# Minibinder design against the HicA toxin of Sporomusa termitida

The binder covered an exposed β-strand edge of HicA, together with the neighbouring sheet, helices and loops. It was an 83-residue minibinder whose short strand paired with that edge, with helices on either side. Nothing was measured at the bench: all structures and outcomes here were computed.

Target sequence: MPIRFDHGDVRRLLKHFGFQRMGKESFSYIGQTFGVNRTVKFDYPSDRTQLKVGTAGAIAKSLGFKDQQEMKDYIHKNL

Starting binder: SPEAATRRLIAELRRLRRMVKLSIEAVDEGNYIILSKEAEEEGEDPEEAVQGSPEHRRRYRQELLRQLRRTERELREAERRLQ

Computed backbone of the complex, before any changes:
Amino acid sequence: MPIRFDHGDVRRLLKHFGFQRMGKESFSYIGQTFGVNRTVKFDYPSDRTQLKVGTAGAIAKSLGFKDQQEMKDYIHKNL
Amino acid sequence: SPEAATRRLIAELRRLRRMVKLSIEAVDEGNYIILSKEAEEEGEDPEEAVQGSPEHRRRYRQELLRQLRRTERELREAERRLQ
Repeated sequence: MPIRFDHGDVRRLLKHFGFQRMGKESFSYIGQTFGVNRTVKFDYPSDRTQLKVGTAGAIAKSLGFKDQQEMKDYIHKNL
Repeated sequence: SPEAATRRLIAELRRLRRMVKLSIEAVDEGNYIILSKEAEEEGEDPEEAVQGSPEHRRRYRQELLRQLRRTERELREAERRLQ
């Protein structure tokens, strides 16, 4: 079955890595995954909105994971 | 004291300035994600849905630059209050 994520899963993962919000009214976060600085803009009304097909894989790669499955396994083991 | 509060504000603004500068560099290096309904609706493939179109990238970079300029103005004002 396809692995499904919502925006809340991504937010929890960023918190685990210590990402910080860039100001009280900012939708942007900055932090590091695997030694690389990364920024994420969150502008979505609900953490429960599911990601479109294929989007979870693109997110995983953008955060430095090999693929969606590696990101899911990481979340399962560490969150 | 008013000076102590101003020094705390300066420290906070310097930290924010550093974070915003790092974010602009990250955008320029392609190390960014845009999770917004607009980017998702306008994207044609999975990578564009998470990093946006070239226009979304430009707009996000400009947003960060505006924040940087605002932060720098506030920092100069706070520093002036200690002179």

Each trial was built on the current lead, initially the starting binder, and compared with it. Mutations always refer to the binder.

## 1. Y60→W

Once Y60→W was made, the binder was predicted to grip HicA about as tightly as the current lead. Y60, in binder helix 4, had hydrogen-bonded to target S28 and T39 and leaned on target K41. Tryptophan kept the bond to S28 and covered target T39, V40 and K41, apparently an even trade. It was not kept.

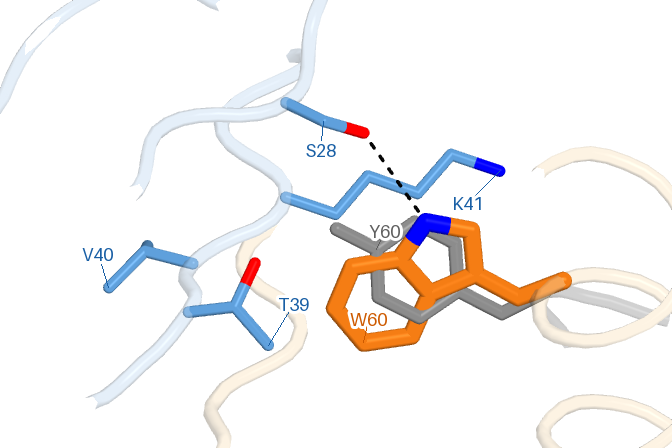
Y60→W beside target S28, T39, V40 and K41, with the old side chain gray, the new one orange and target residues blue. Throughout, dashed lines are the polar contacts of just the one model drawn; the text follows the consensus of the predictions, so the two can differ.

## 2. K21→Q

K21→Q did not move predicted binding appreciably. Neither side chain at this helix 1 position made lasting contact with HicA, which probably explains why removing the charge mattered little. The lead was unchanged.

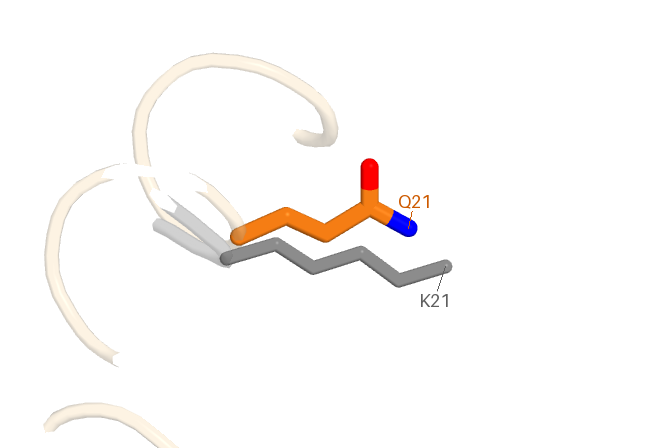
K21→Q, with no target residue near enough to draw.

## 3. Y60→T

With Y60→T in place, the binder underperformed the current lead in the prediction. Threonine lost the hydrogen bonds to target S28 and T39 and only grazed target K41. It has a hydroxyl, like tyrosine, but was presumably too short to bring it to the sheet. Tyrosine stayed.

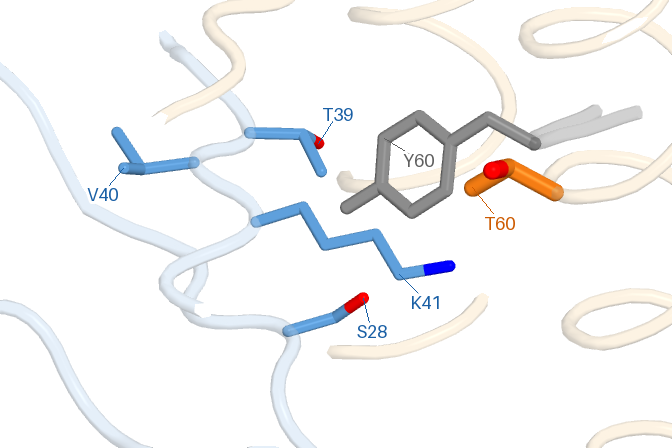
Y60→T with target S28, T39, V40 and K41.

## 4. I33→E + S36→R + V50→L + E63→D

I33→E + S36→R + V50→L + E63→D greatly weakened the predicted association relative to the current lead, and the variant could not be placed reliably on HicA. In the lead, I33 on the binder's strand nestled against target V40, I59, S62 and L63, V50 met target A58 and I59, and E63 formed a salt bridge with target K41. Burying a glutamate in the largely nonpolar site of I33 would be costly, but no mutation could be blamed individually. All were dropped.

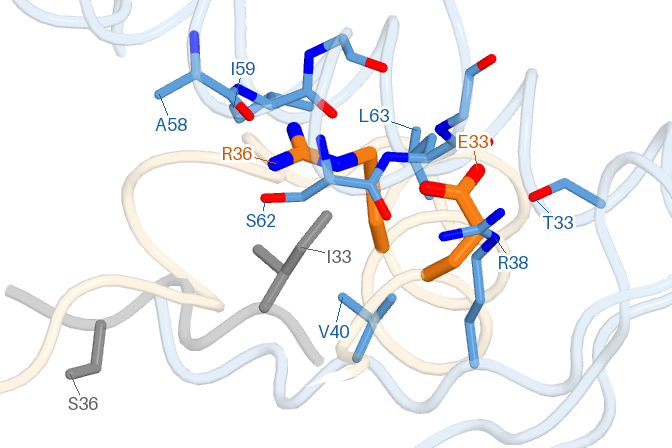
I33→E and S36→R laid onto the earlier design's pose, with target residues including V40, I59, S62 and L63.

## 5. E41→A + Y60→Q + E63→Q + L64→F

Our model estimated that E41→A + Y60→Q + E63→Q + L64→F sharply diminished binding. Neither glutamine engaged HicA, so the tyrosine's hydrogen bonds and the salt bridge to target K41 disappeared. F64 settled against target S28, T39 and K41, where Y60 had been, while binder helix 1 lost its hold on target M22. The new ring evidently could not offset these losses, and the set was discarded.

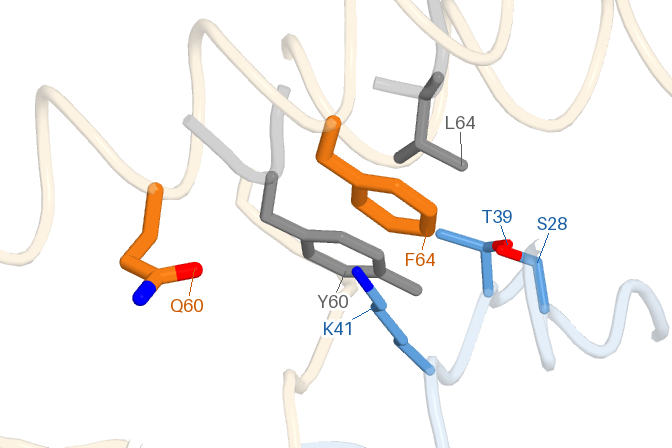
Y60→Q and L64→F near target S28, T39 and K41, with the old binder laid onto the new pose.

## 6. N31→W + I33→W + S36→Y + E40→W

N31→W + I33→W + S36→Y + E40→W was expected to impair binding severely. The backbone pairing with target T39 and K41 survived, and Y36 hydrogen-bonded to K41. However, W33 reached target V10 and F42 while binder L35 lost target V10 and I59, and W40 gave up the glutamate's hydrogen bond to target Y44. Crowding is a plausible cause, although the mutations were not separated. None was retained.

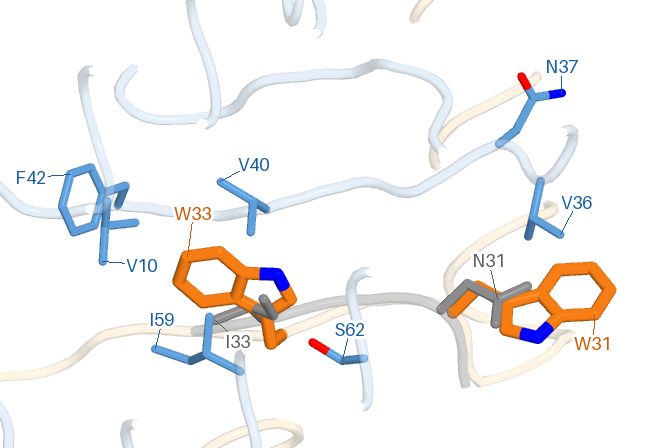
I33→W and N31→W among target V10, V36, N37, V40, F42, I59 and S62.

## 7. R18→E

Once R18→E was made, the modelled grip was about as tight as the current lead's. This helix 1 position had no stable contact with HicA before or after, so even a charge reversal seemed to go unnoticed. Arginine was left in place.

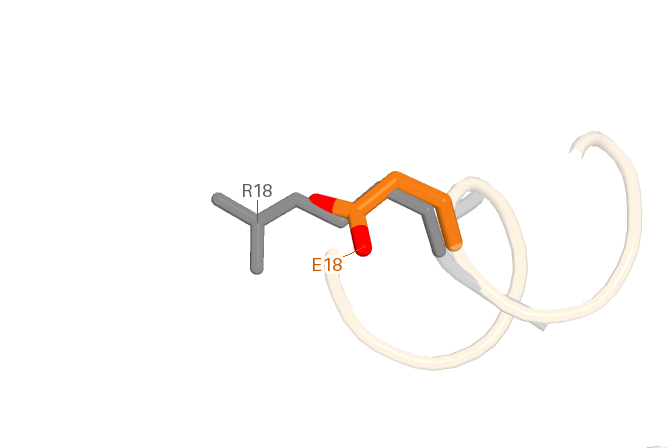
R18→E, with no target residue within drawing range.

## 8. Y60→S

Y60→S impaired predicted binding. Serine lost the tyrosine's contacts with target S28, T39 and K41, and the nearby salt bridge from binder E63 to target K41 went too. Taken with threonine and tryptophan, this suggested that the position needed a large ring able to carry a hydrogen-bonding group to the sheet. Y60 was kept.

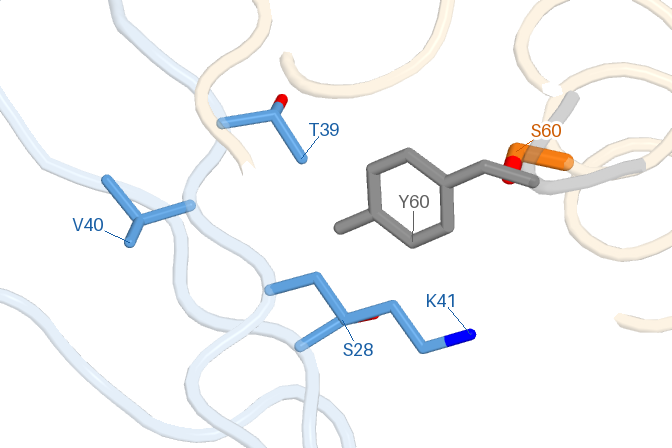
Y60→S with target S28, T39, V40 and K41.

## 9. K37→H

With K37→H in place, the binder roughly matched the current lead in computed binding. Both side chains rested against target Y44 from binder helix 2, suggesting that this contact did not depend on lysine's full positive charge. The mutation was not adopted.

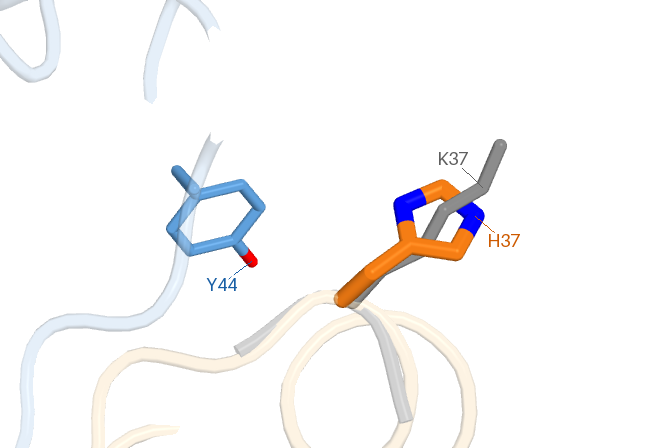
K37→H next to target Y44.

## 10. L16→W + L22→F + E40→P + E63→D

L16→W + L22→F + E40→P + E63→D left the predicted association far weaker than the current lead's. In binder helix 1, W16 still met target M22, while F22 exchanged target I30 for N37. Proline lost the hydrogen bonds from E40 to target Y44 and K52, and may have strained helix 2. Aspartate, one carbon shorter than glutamate, no longer reached target K41. Any of these could have contributed, and the lead stood.

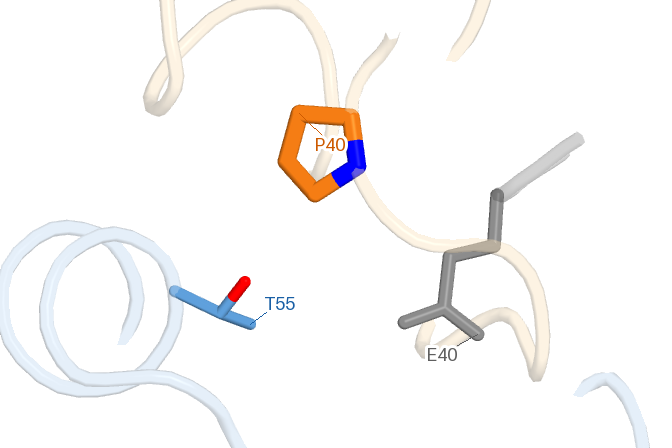
E40→P near target T55, with the old binder laid onto the new pose.

## 11. V27→G

Our model estimated that V27→G diminished binding. Valine and glycine alike only brushed target T39, so direct contact did not account for the loss. Glycine may have loosened binder helix 1, where the contacts of M19 and S23 shifted. Valine was retained.

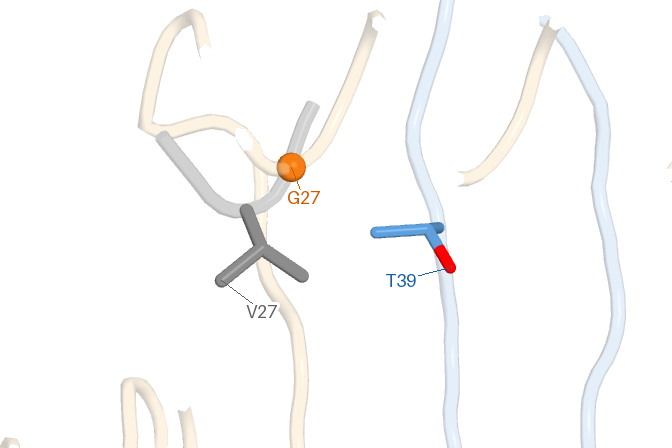
V27→G near target T39.

## 12. S36→T

S36→T was expected to improve binding. In the loop after the binder's strand, serine had only skimmed target D43 and Y44, whereas threonine sat against target K41 and D43. Binder V50 also gained contact with target T55, and binder L64 with target M22. The extra methyl group probably filled a small gap or steadied the loop. This variant became the current lead.

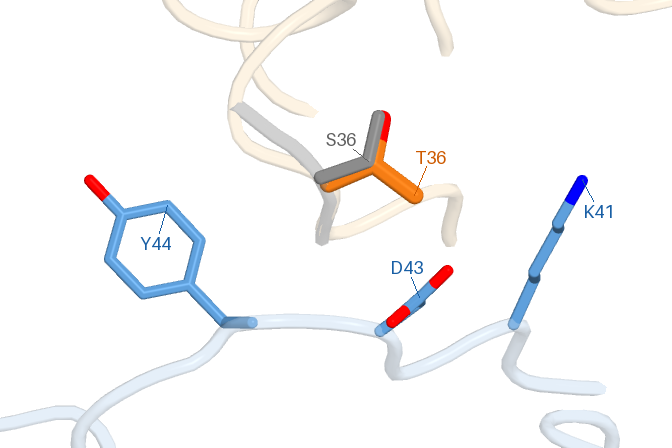
S36→T beside target K41, D43 and Y44.

## 13. S23→T

Once S23→T was made, the binder was predicted to grip HicA far more loosely than the current lead. Both side chains touched target M22 and T39 from helix 1, though binder Y60 lost its close packing with T39 and binder N31 its contact with target V36. These modest changes hardly explained so large a drop. A β-branched residue may have fitted poorly between helix and target. The mutation was dropped.

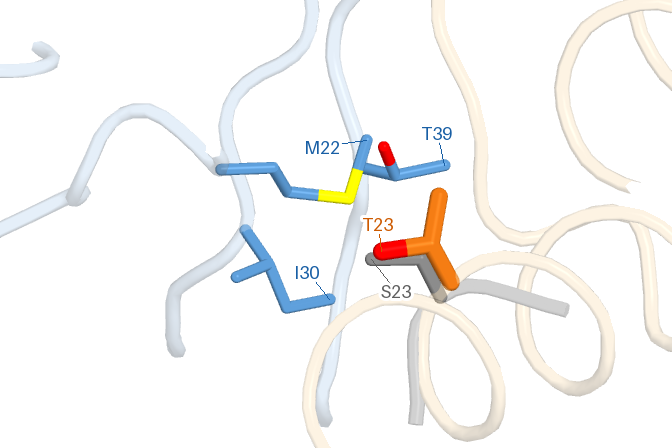
S23→T with target M22, I30 and T39.

## 14. T36→W

T36→W impaired modelled binding. Tryptophan kept the contact with target D43 but lost target K41, and binder E40 no longer hydrogen-bonded to target Y44. The loop position seemed to suit a compact side chain better than a bulky ring, so threonine stayed.

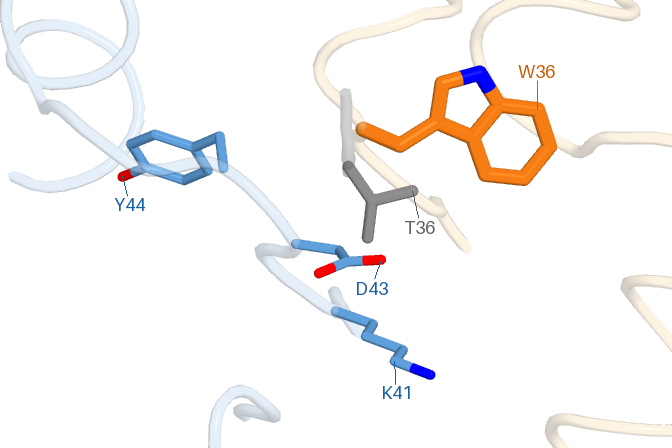
T36→W beside target K41, D43 and Y44.

## 15. M19→Q + S23→A + A26→L + I33→M

With M19→Q + S23→A + A26→L + I33→M in place, the binder was predicted to outperform the current lead. In helix 1, Q19 added a hydrogen bond to target Q20 while still touching target M22 and I30, and A23 kept serine's contacts. L26 spread across target I30, N37, R38 and T39, where alanine had reached only R38. On the strand, flexible M33 preserved the backbone pairing and met target I59 as well as V40, S62 and L63. Fuller packing probably helped, but no single mutation could be credited. All four were carried forward in the new lead.

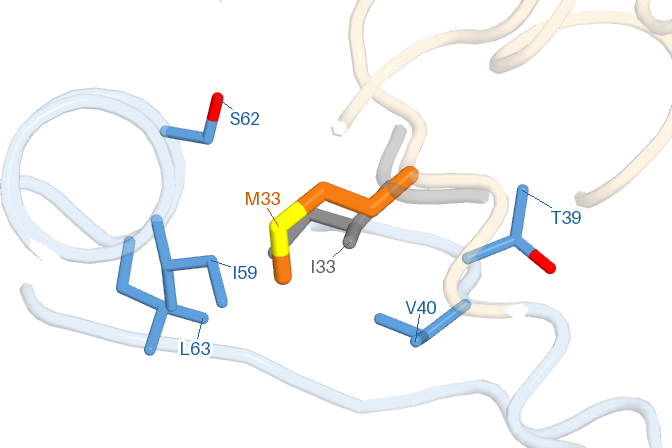
I33→M among target T39, V40, I59, S62 and L63.

## 16. L16→R + L26→F + Y32→D + P46→Q

L16→R + L26→F + Y32→D + P46→Q weakened the predicted association relative to the current lead. R16 and F26 touched the same target residues as the leucines they replaced, and Q46 added target T55. D32 largely lost the tyrosine's contact with target T39, and binder L35 slipped off target V40. Aspartate is a poor strand former and may have unsettled the pairing, though it was not tested alone. The set was not kept.

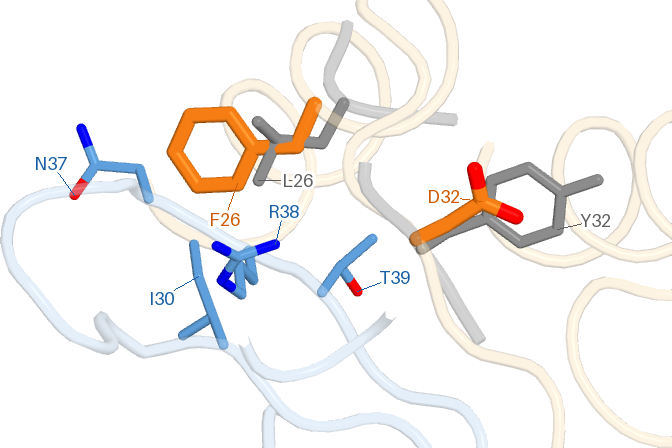
L26→F and Y32→D near target I30, N37, R38 and T39.

## 17. L16→V + N31→D + Y60→L + E63→P

Our model estimated that L16→V + N31→D + Y60→L + E63→P greatly diminished binding. V16 fell short of target M22 and G23, while D31 kept the backbone bond to target T39. L60 still touched target K41 but could not hydrogen-bond to target S28 or T39. P63 removed the salt bridge and may have distorted binder helix 4. The losses probably compounded, and the lead was unchanged.

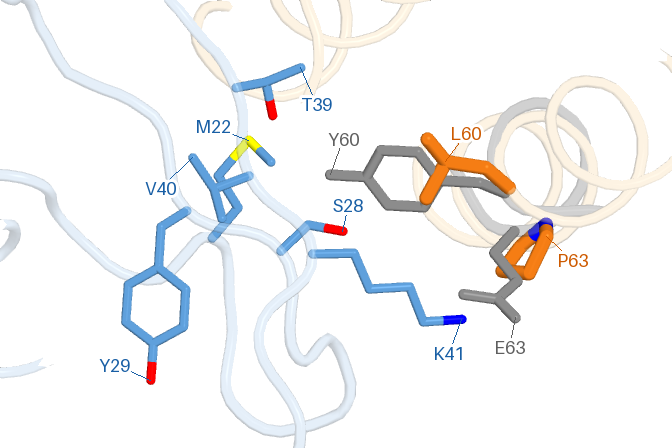
Y60→L and E63→P with target residues including M22, S28, T39 and K41.

## The final design and what HicA wants

The best design came from trial 15 and carried M19→Q + S23→A + A26→L + I33→M + S36→T. It was predicted to bind better than the starting binder, with a confidently modelled interface.

Final binder: SPEAATRRLIAELRRLRRQVKLAIELVDEGNYMILTKEAEEEGEDPEEAVQGSPEHRRRYRQELLRQLRRTERELREAERRLQ

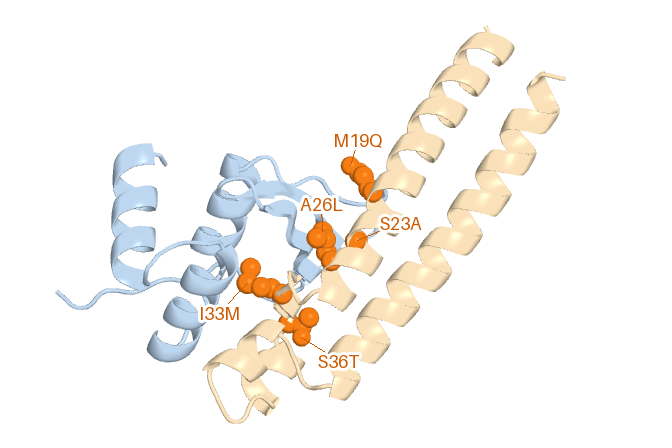
The final complex, with the target pale blue, the binder pale orange and side chains that differ from the start as orange spheres.

The predictions favored a binder whose positions 31, 33 and 35 paired through the backbone with target T39, K41 and D43. Nonpolar side chains of moderate size, M33 and L35, covered the patch around target V40, F42, I59 and L63. Threonine at binder position 36 was the only single mutation predicted to help.

Over target S28, T39 and K41, the predictions favored a hydrogen-bonding aromatic, tyrosine or tryptophan, at binder position 60. Glutamate at binder position 63 supplied the salt bridge to target K41, and every variant replacing it fared far worse, though always with other mutations present. Along binder helix 1, the preferred combination was Q19, a small residue at 23 and L26, covering target Q20, M22, I30 and T39. Binder positions 18, 21 and 37 tolerated the substitutions tried.

The predictions argued against binder threonine at 23, glycine at 27, tryptophan at 36 and small polar residues at 60. Less certainly, since they appeared only in combinations, they also disfavored a charge or a large ring at 33 and prolines in the helices contacting HicA.